Client: The target is an AsnC family transcriptional regulator from Paracoccaceae.

Target sequence: MRCVFVQFRCQPGKTYEVADAIYDREVVSELYSTSGDFDLIAKVYIPEGEDVGHFLTKRLFDIPGISRTVTTMTFRAF

Starting antibody Fv: VH: QVQLVQSGAEVKKPGASVKVSCKAFGYTFTRYKIHWVRQAPGQGLEWVGWINPLSGDSNYAQKFQGRVTMTRDTSISTAYMELSRLRSDDTAVYYCARPNKFLPVLRIWGQGTMVTVSS VL: DIQMTQSPSSVSASVGDRVTIACRASESISNGLNWYQQRPGKAPQLLIYAASILASGVPSRFSGSGSGTDFTLTINSLQPEDFATYYCQQAYSSSWTFGGGTKLEIK

Co-folded model of the target and the binder:
């Protein structure tokens, strides 16, 4: 399993609805609200052999109310 | 597809008990509470309470405290509501519903179970 | 428990009309108010949450307003599918309660 972090910017007033939809997809191990330029951050485990971009697009990025995302790839946990 | 499927209609006599089942499909059953809401014929909606399928904890409306018991069987993804010492004014359609995780709303509803209490 | 009072209990209206339904809480519930639509023989469906936010898939002719104790649901330009019963519901306290409902009938 590969771990990536995804930050979500949500349309005004839609953060909790987007959070519910993310949680409902059952692909996220941790989900937090955040300050700054983004509203949410998710820890996502990608199955071995899956293309990261395709997986995220198919499983998460179609959720209504997302205005922007940033995906951070990881290499090593410490 | 996420859905809740309830047991069939029941006819009971006053003083009896009824146990309605609610089977979950299309999601991990233990991740969400199950709420129960009833509606007497021609009347409004009345919240009965919820169960947390993970812990087994429940919370009941005051009106039903002492008469209702909510349980679940996680091995078959099924929640139950049992109402005891039935009266004729317990005649209603009983719905189970799944709330959203973070928003306090009931988005997914079962089809309802008619419970008729008559002598 | 927090009591929810809806008015009117029923309303007759025509397609294209604007309808307003009121809901009052017995104590402040901030914006912890939801609206549900129930068509005959069907389970309720969520329309609005947090007093004013449309649930996904709900047409923009529906709107909600209010905070504290006084809330309204407005339907602009009624459509045939809007003839149903509408319920407000508070989710502010640990013990949820519904309003008595407002039946919207075709004139």

Consultant: Every structure and effect on binding here is computed, reflecting how a prediction model judges the interface rather than any measurement.

Client: Numbering each chain sequentially, what does light S56Y do in the first round?

Consultant: Light S56, in CDR-L2, hydrogen-bonds to target E17. The mutation is expected to leave affinity about the same, so the starting design remains the current lead. Tyrosine bonds to E17 through its backbone and rests against target P64, perhaps an even trade.

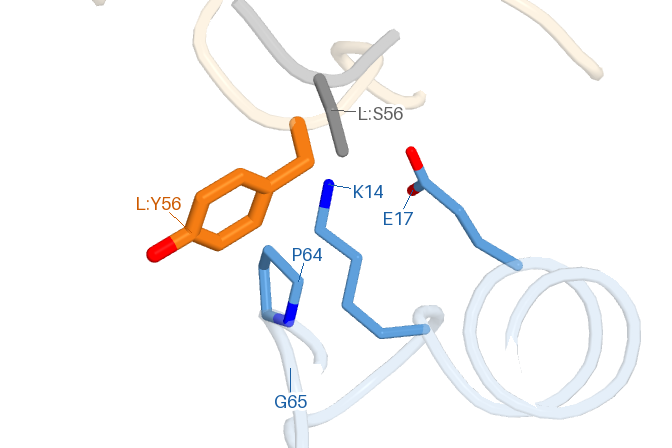
Light S56Y near target K14, E17 and P64, with the old side chain gray, the new one orange and target residues blue. In every panel, a dashed line is a polar contact in that particular model; some don't hold up in repeat predictions, and the text doesn't count them.

Client: What about light Y49K?

Consultant: This framework tyrosine lies against target E17 and hydrogen-bonds to it. Lysine is expected to reduce affinity sharply. No reliable pose emerges, but a complementary charge apparently cannot replace the ring and its hydroxyl.

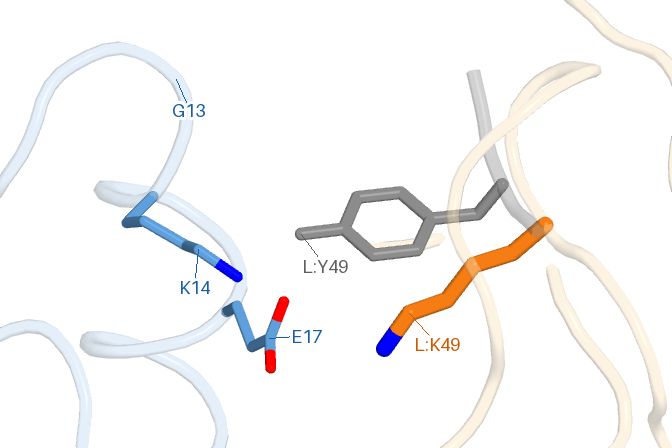
Light Y49K with target G13, K14 and E17.

Client: And heavy R107Y?

Consultant: Heavy R107, in CDR-H3, only grazes target E17. The change is expected to reduce affinity greatly, and the binder's placement becomes uncertain. So slight a contact does not explain this, though positive charge near an acidic surface may matter.

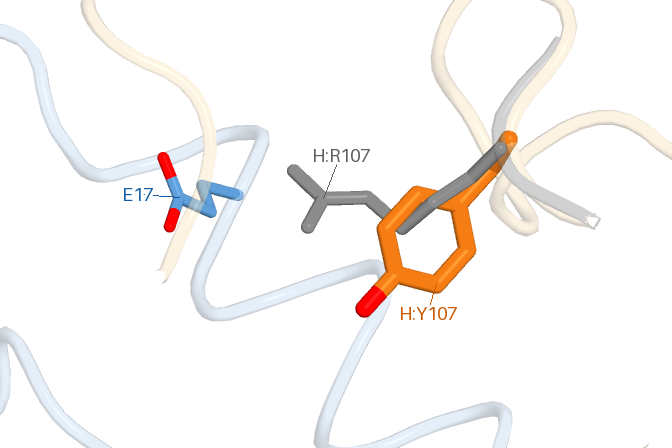
Heavy R107Y overlaid on the earlier pose, beside target E17.

Client: How does heavy R98N fare?

Consultant: Heavy R98, in CDR-H3, forms a salt bridge with target D24. Asparagine is expected to reduce affinity steeply. Its contacts are unresolved, but a shorter, neutral side chain cannot keep that charge pair, which is the likely cost.

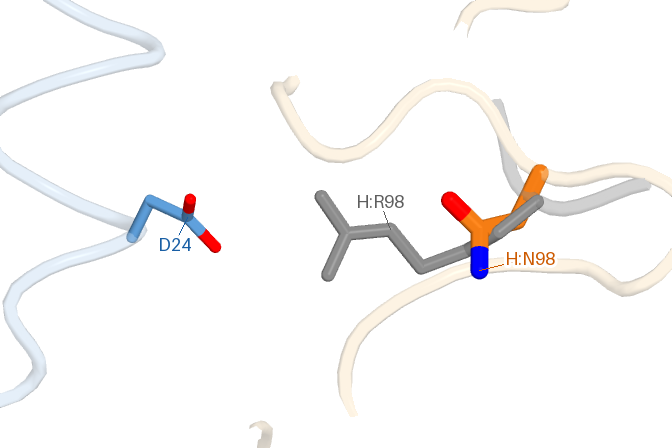
Heavy R98N overlaid on the earlier pose, beside target D24.

Client: What happens with heavy L54K?

Consultant: This CDR-H2 leucine has no consistent contact with the target. Predicted affinity is essentially unchanged, and the mutation is not kept. Lysine finds no lasting partner either, suggesting the position lies outside the interface.

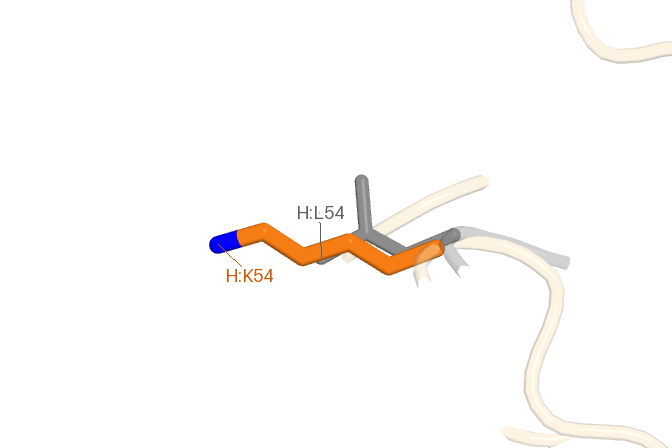
Heavy L54K, with no target residue close enough to draw.

Client: And heavy Y27R together with heavy L103Y?

Consultant: Heavy Y27, in CDR-H1, brushes target E26. Heavy L103, in CDR-H3, nestles against Y16, E17 and D20 on a target helix, its backbone hydrogen-bonding to D20. The pair is expected to reduce affinity severely and yields no dependable pose. Tyrosine may crowd the helix, but either mutation could be responsible.

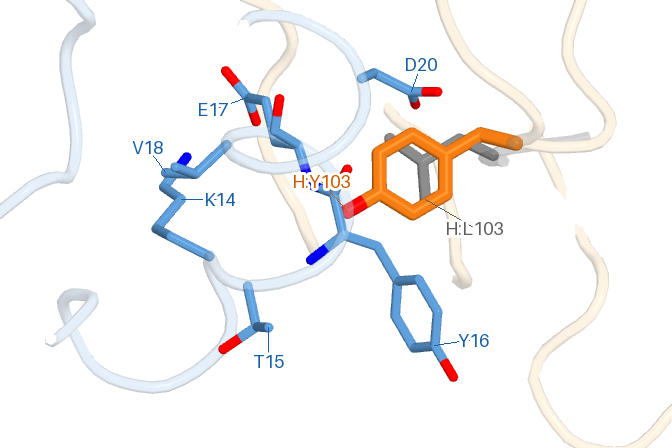
Heavy L103Y overlaid on the earlier pose, near target Y16, E17 and D20.

Client: What about heavy L103F alone?

Consultant: It replaces that same leucine against target Y16, E17 and D20, and is expected to reduce affinity sharply. The binder cannot be placed with confidence. Since phenylalanine is also hydrophobic, the site probably depends on leucine's size and shape.

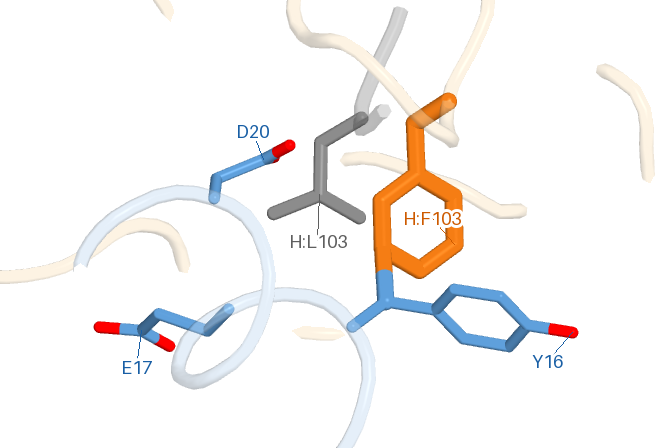
Heavy L103F with target Y16, E17 and D20.

Client: And heavy F102N with heavy L103V?

Consultant: Beside that leucine, heavy F102 covers target A19, D20 and Y23, and its backbone also bonds to D20. Together the mutations are expected to reduce affinity greatly, leaving the pose unsettled. Smaller side chains plausibly cover too little of the helix, though their effects cannot be separated.

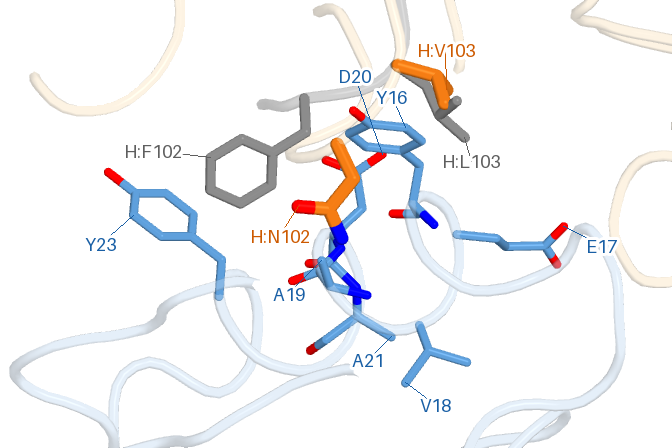
Heavy F102N and L103V overlaid on the earlier pose, near target Y16, E17, A19, D20 and Y23.

Client: What comes of heavy R31S plus heavy N100R?

Consultant: Heavy R31, in CDR-H1, forms a salt bridge with target E26, bonds to the backbone of target Y23 and leans on both. Heavy N100, in CDR-H3, touches and hydrogen-bonds to target D20. This round is expected to reduce affinity heavily, with no trustworthy pose. The lost salt bridge, the added bulk at heavy 100, or both could explain it.

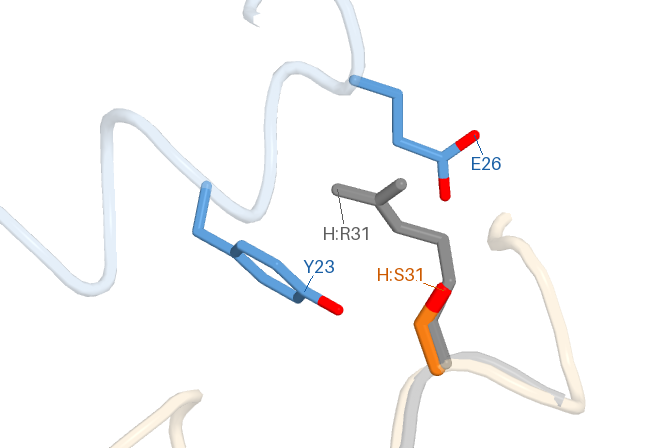
Heavy R31S overlaid on the earlier pose, near target Y23 and E26.

Client: How about light A55L?

Consultant: This CDR-L2 alanine makes no stable target contact. Leucine is expected to enhance affinity, and the variant becomes the current lead. It lightly touches target K14 and E17, while neighboring light S56 gains a backbone hydrogen bond to E17. The larger side chain may settle the loop against the target.

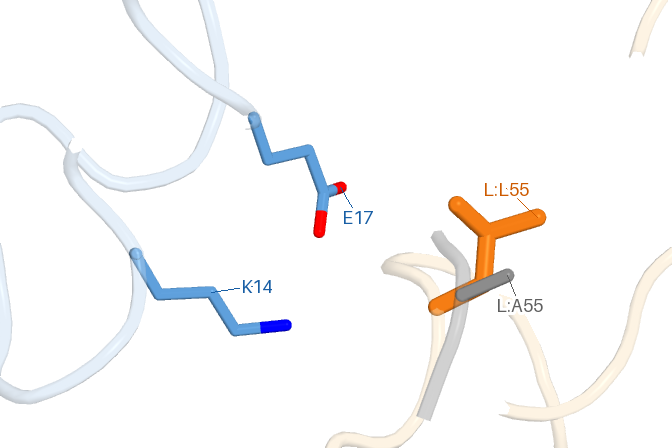
Light A55L with target K14 and E17.

Client: On that lead, what about heavy Y27E with light S56K?

Consultant: Heavy Y27 skims target E26, and light S56 now bonds to target E17 through both backbone and side chain. The combination is expected to reduce affinity drastically, and no clear pose results. Glutamate might repel E26, or losing the ring might unsettle CDR-H1, but the lysine could also contribute.

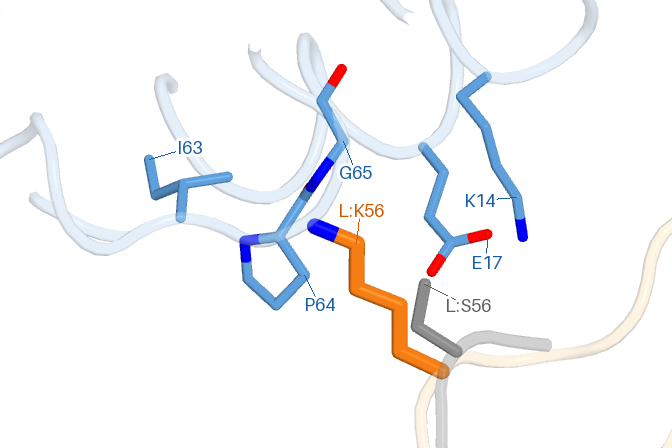
Light S56K overlaid on the earlier pose, near target K14, E17 and P64.

Client: And heavy K101W?

Consultant: Heavy K101, in CDR-H3, lies along target Y23 and bonds to target D20 through its backbone. Tryptophan is expected to reduce affinity by a wide margin. It keeps both contacts, but heavy F102 loses its packing against Y23, so the bulky ring may displace its neighbor.

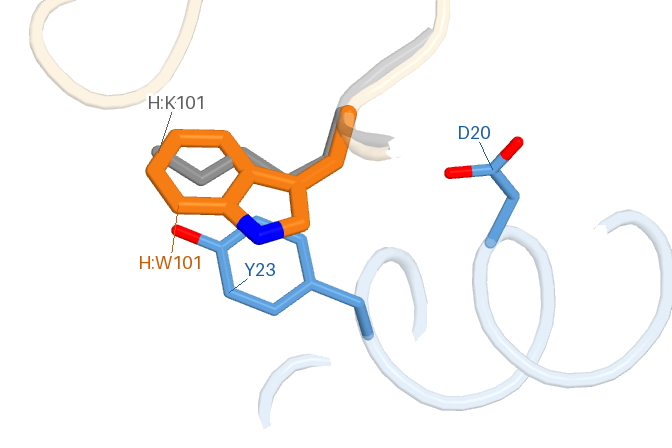
Heavy K101W with target D20 and Y23.

Client: What do heavy N100G and light S56I do together?

Consultant: The asparagine hydrogen-bonds to target D20, and the serine to target E17. The pair is expected to enhance affinity, so both join light A55L in the current lead. Glycine scarcely reaches D20, while isoleucine keeps the backbone bond to E17 and packs against target K14, E17 and P64. Broader packing or extra room in CDR-H3 may outweigh the lost side-chain bonds, but neither mutation can be credited alone.

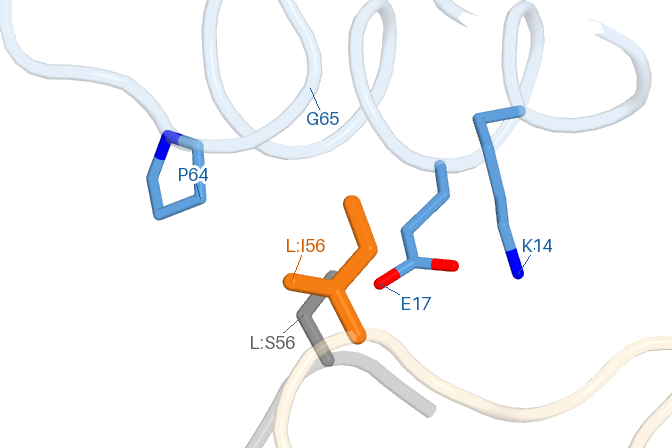
Light S56I with target K14, E17 and P64.

Client: What about light Y49P?

Consultant: The tyrosine still rests on target E17 and hydrogen-bonds to it. Proline is expected to reduce affinity sharply. It has no persistent target contact, and light I53 loses its packing against target K14. As with lysine, the missing ring and hydroxyl probably matter, and proline may also distort the backbone.

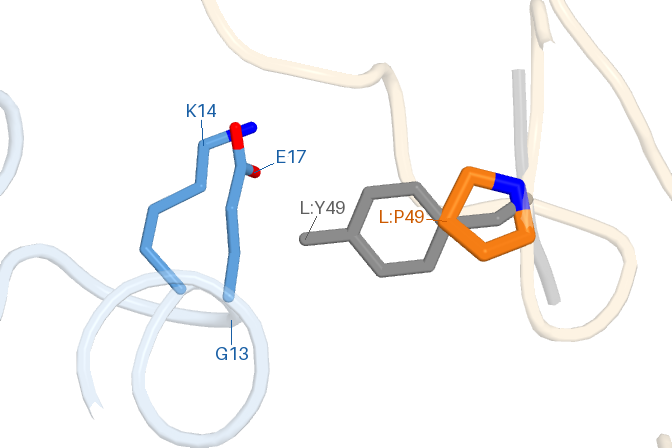
Light Y49P with target G13, K14 and E17.

Client: And heavy Y32H?

Consultant: Heavy Y32, in CDR-H1, sits against target Y23 and hydrogen-bonds to target D24. Histidine is expected to enhance affinity and is carried into the current lead. It preserves both contacts, and heavy R31 gains a backbone hydrogen bond to Y23. The smaller ring may let the loop sit closer.

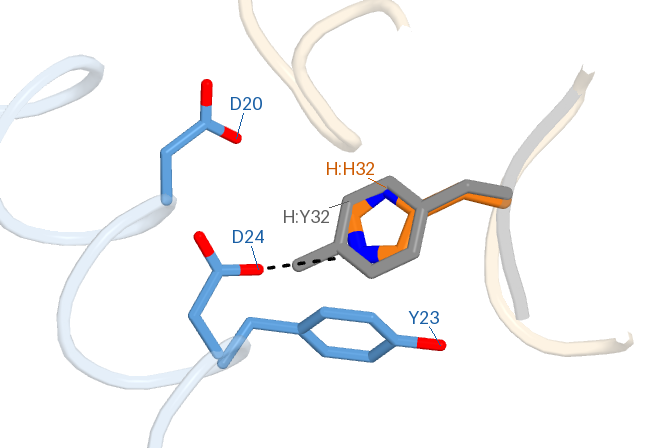
Heavy Y32H with target D20, Y23 and D24.

Client: How does heavy G100M compare?

Consultant: The glycine makes only glancing contact with target D20. Methionine is expected to reduce affinity, so glycine stays. The new side chain presses against target E17 and D20, but heavy L103 loses both its backbone bond and its packing with D20. Bulk here seems to cost more than it adds.

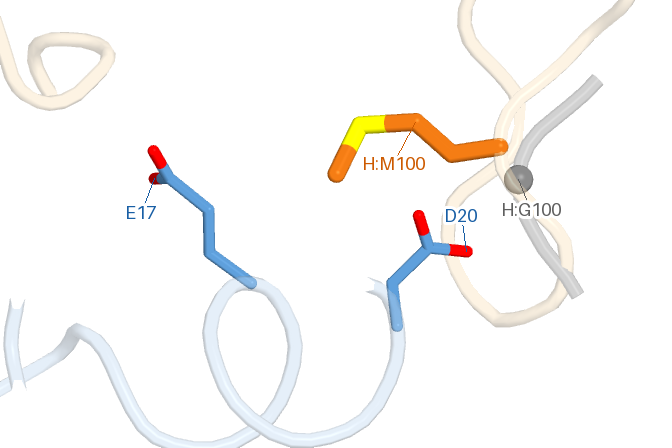
Heavy G100M with target E17 and D20.

Client: Which variant ranks highest overall?

Consultant: The one carrying heavy Y32H and N100G with light A55L and S56I. Together they are expected to enhance affinity greatly over the start, and the interface is modelled with confidence.

Its sequence: VH: QVQLVQSGAEVKKPGASVKVSCKAFGYTFTRHKIHWVRQAPGQGLEWVGWINPLSGDSNYAQKFQGRVTMTRDTSISTAYMELSRLRSDDTAVYYCARPGKFLPVLRIWGQGTMVTVSS VL: DIQMTQSPSSVSASVGDRVTIACRASESISNGLNWYQQRPGKAPQLLIYAASILLIGVPSRFSGSGSGTDFTLTINSLQPEDFATYYCQQAYSSSWTFGGGTKLEIK

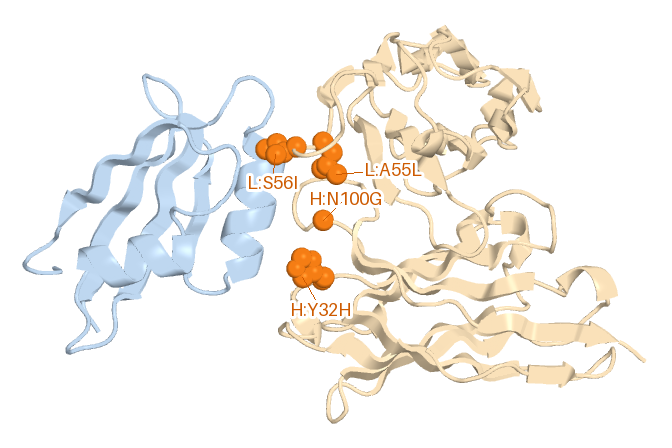
The whole final complex, with the target pale blue, the binder pale orange and side chains that differ from the start as orange spheres.

Client: So what does this target want from a binder?

Consultant: The predictions favor a close fit along its acidic helix. Heavy K101, F102 and L103 offer backbone hydrogen bonds to target D20, while a slender chain, an aromatic ring and a leucine cover the surface from target Y16 to Y23. Arginines at heavy 98 and 31 pair with target D24 and E26 respectively, supported by hydrogen bonds from heavy H32 and T28. Around target K14 and E17, the preference is for tyrosine at light 49 and aliphatic side chains at light 53 to 56, although light I56 is favored only as tested alongside glycine at heavy 100.

They disfavor bulk at heavy 100 and 101, aromatic rings at heavy 103, and the tested replacements of heavy R98, heavy R107 and light Y49. Changes at heavy Y27, R31 and F102 also call for caution, though that evidence comes only from paired mutations. Above all, they favor added packing that leaves the neighbors' contacts intact.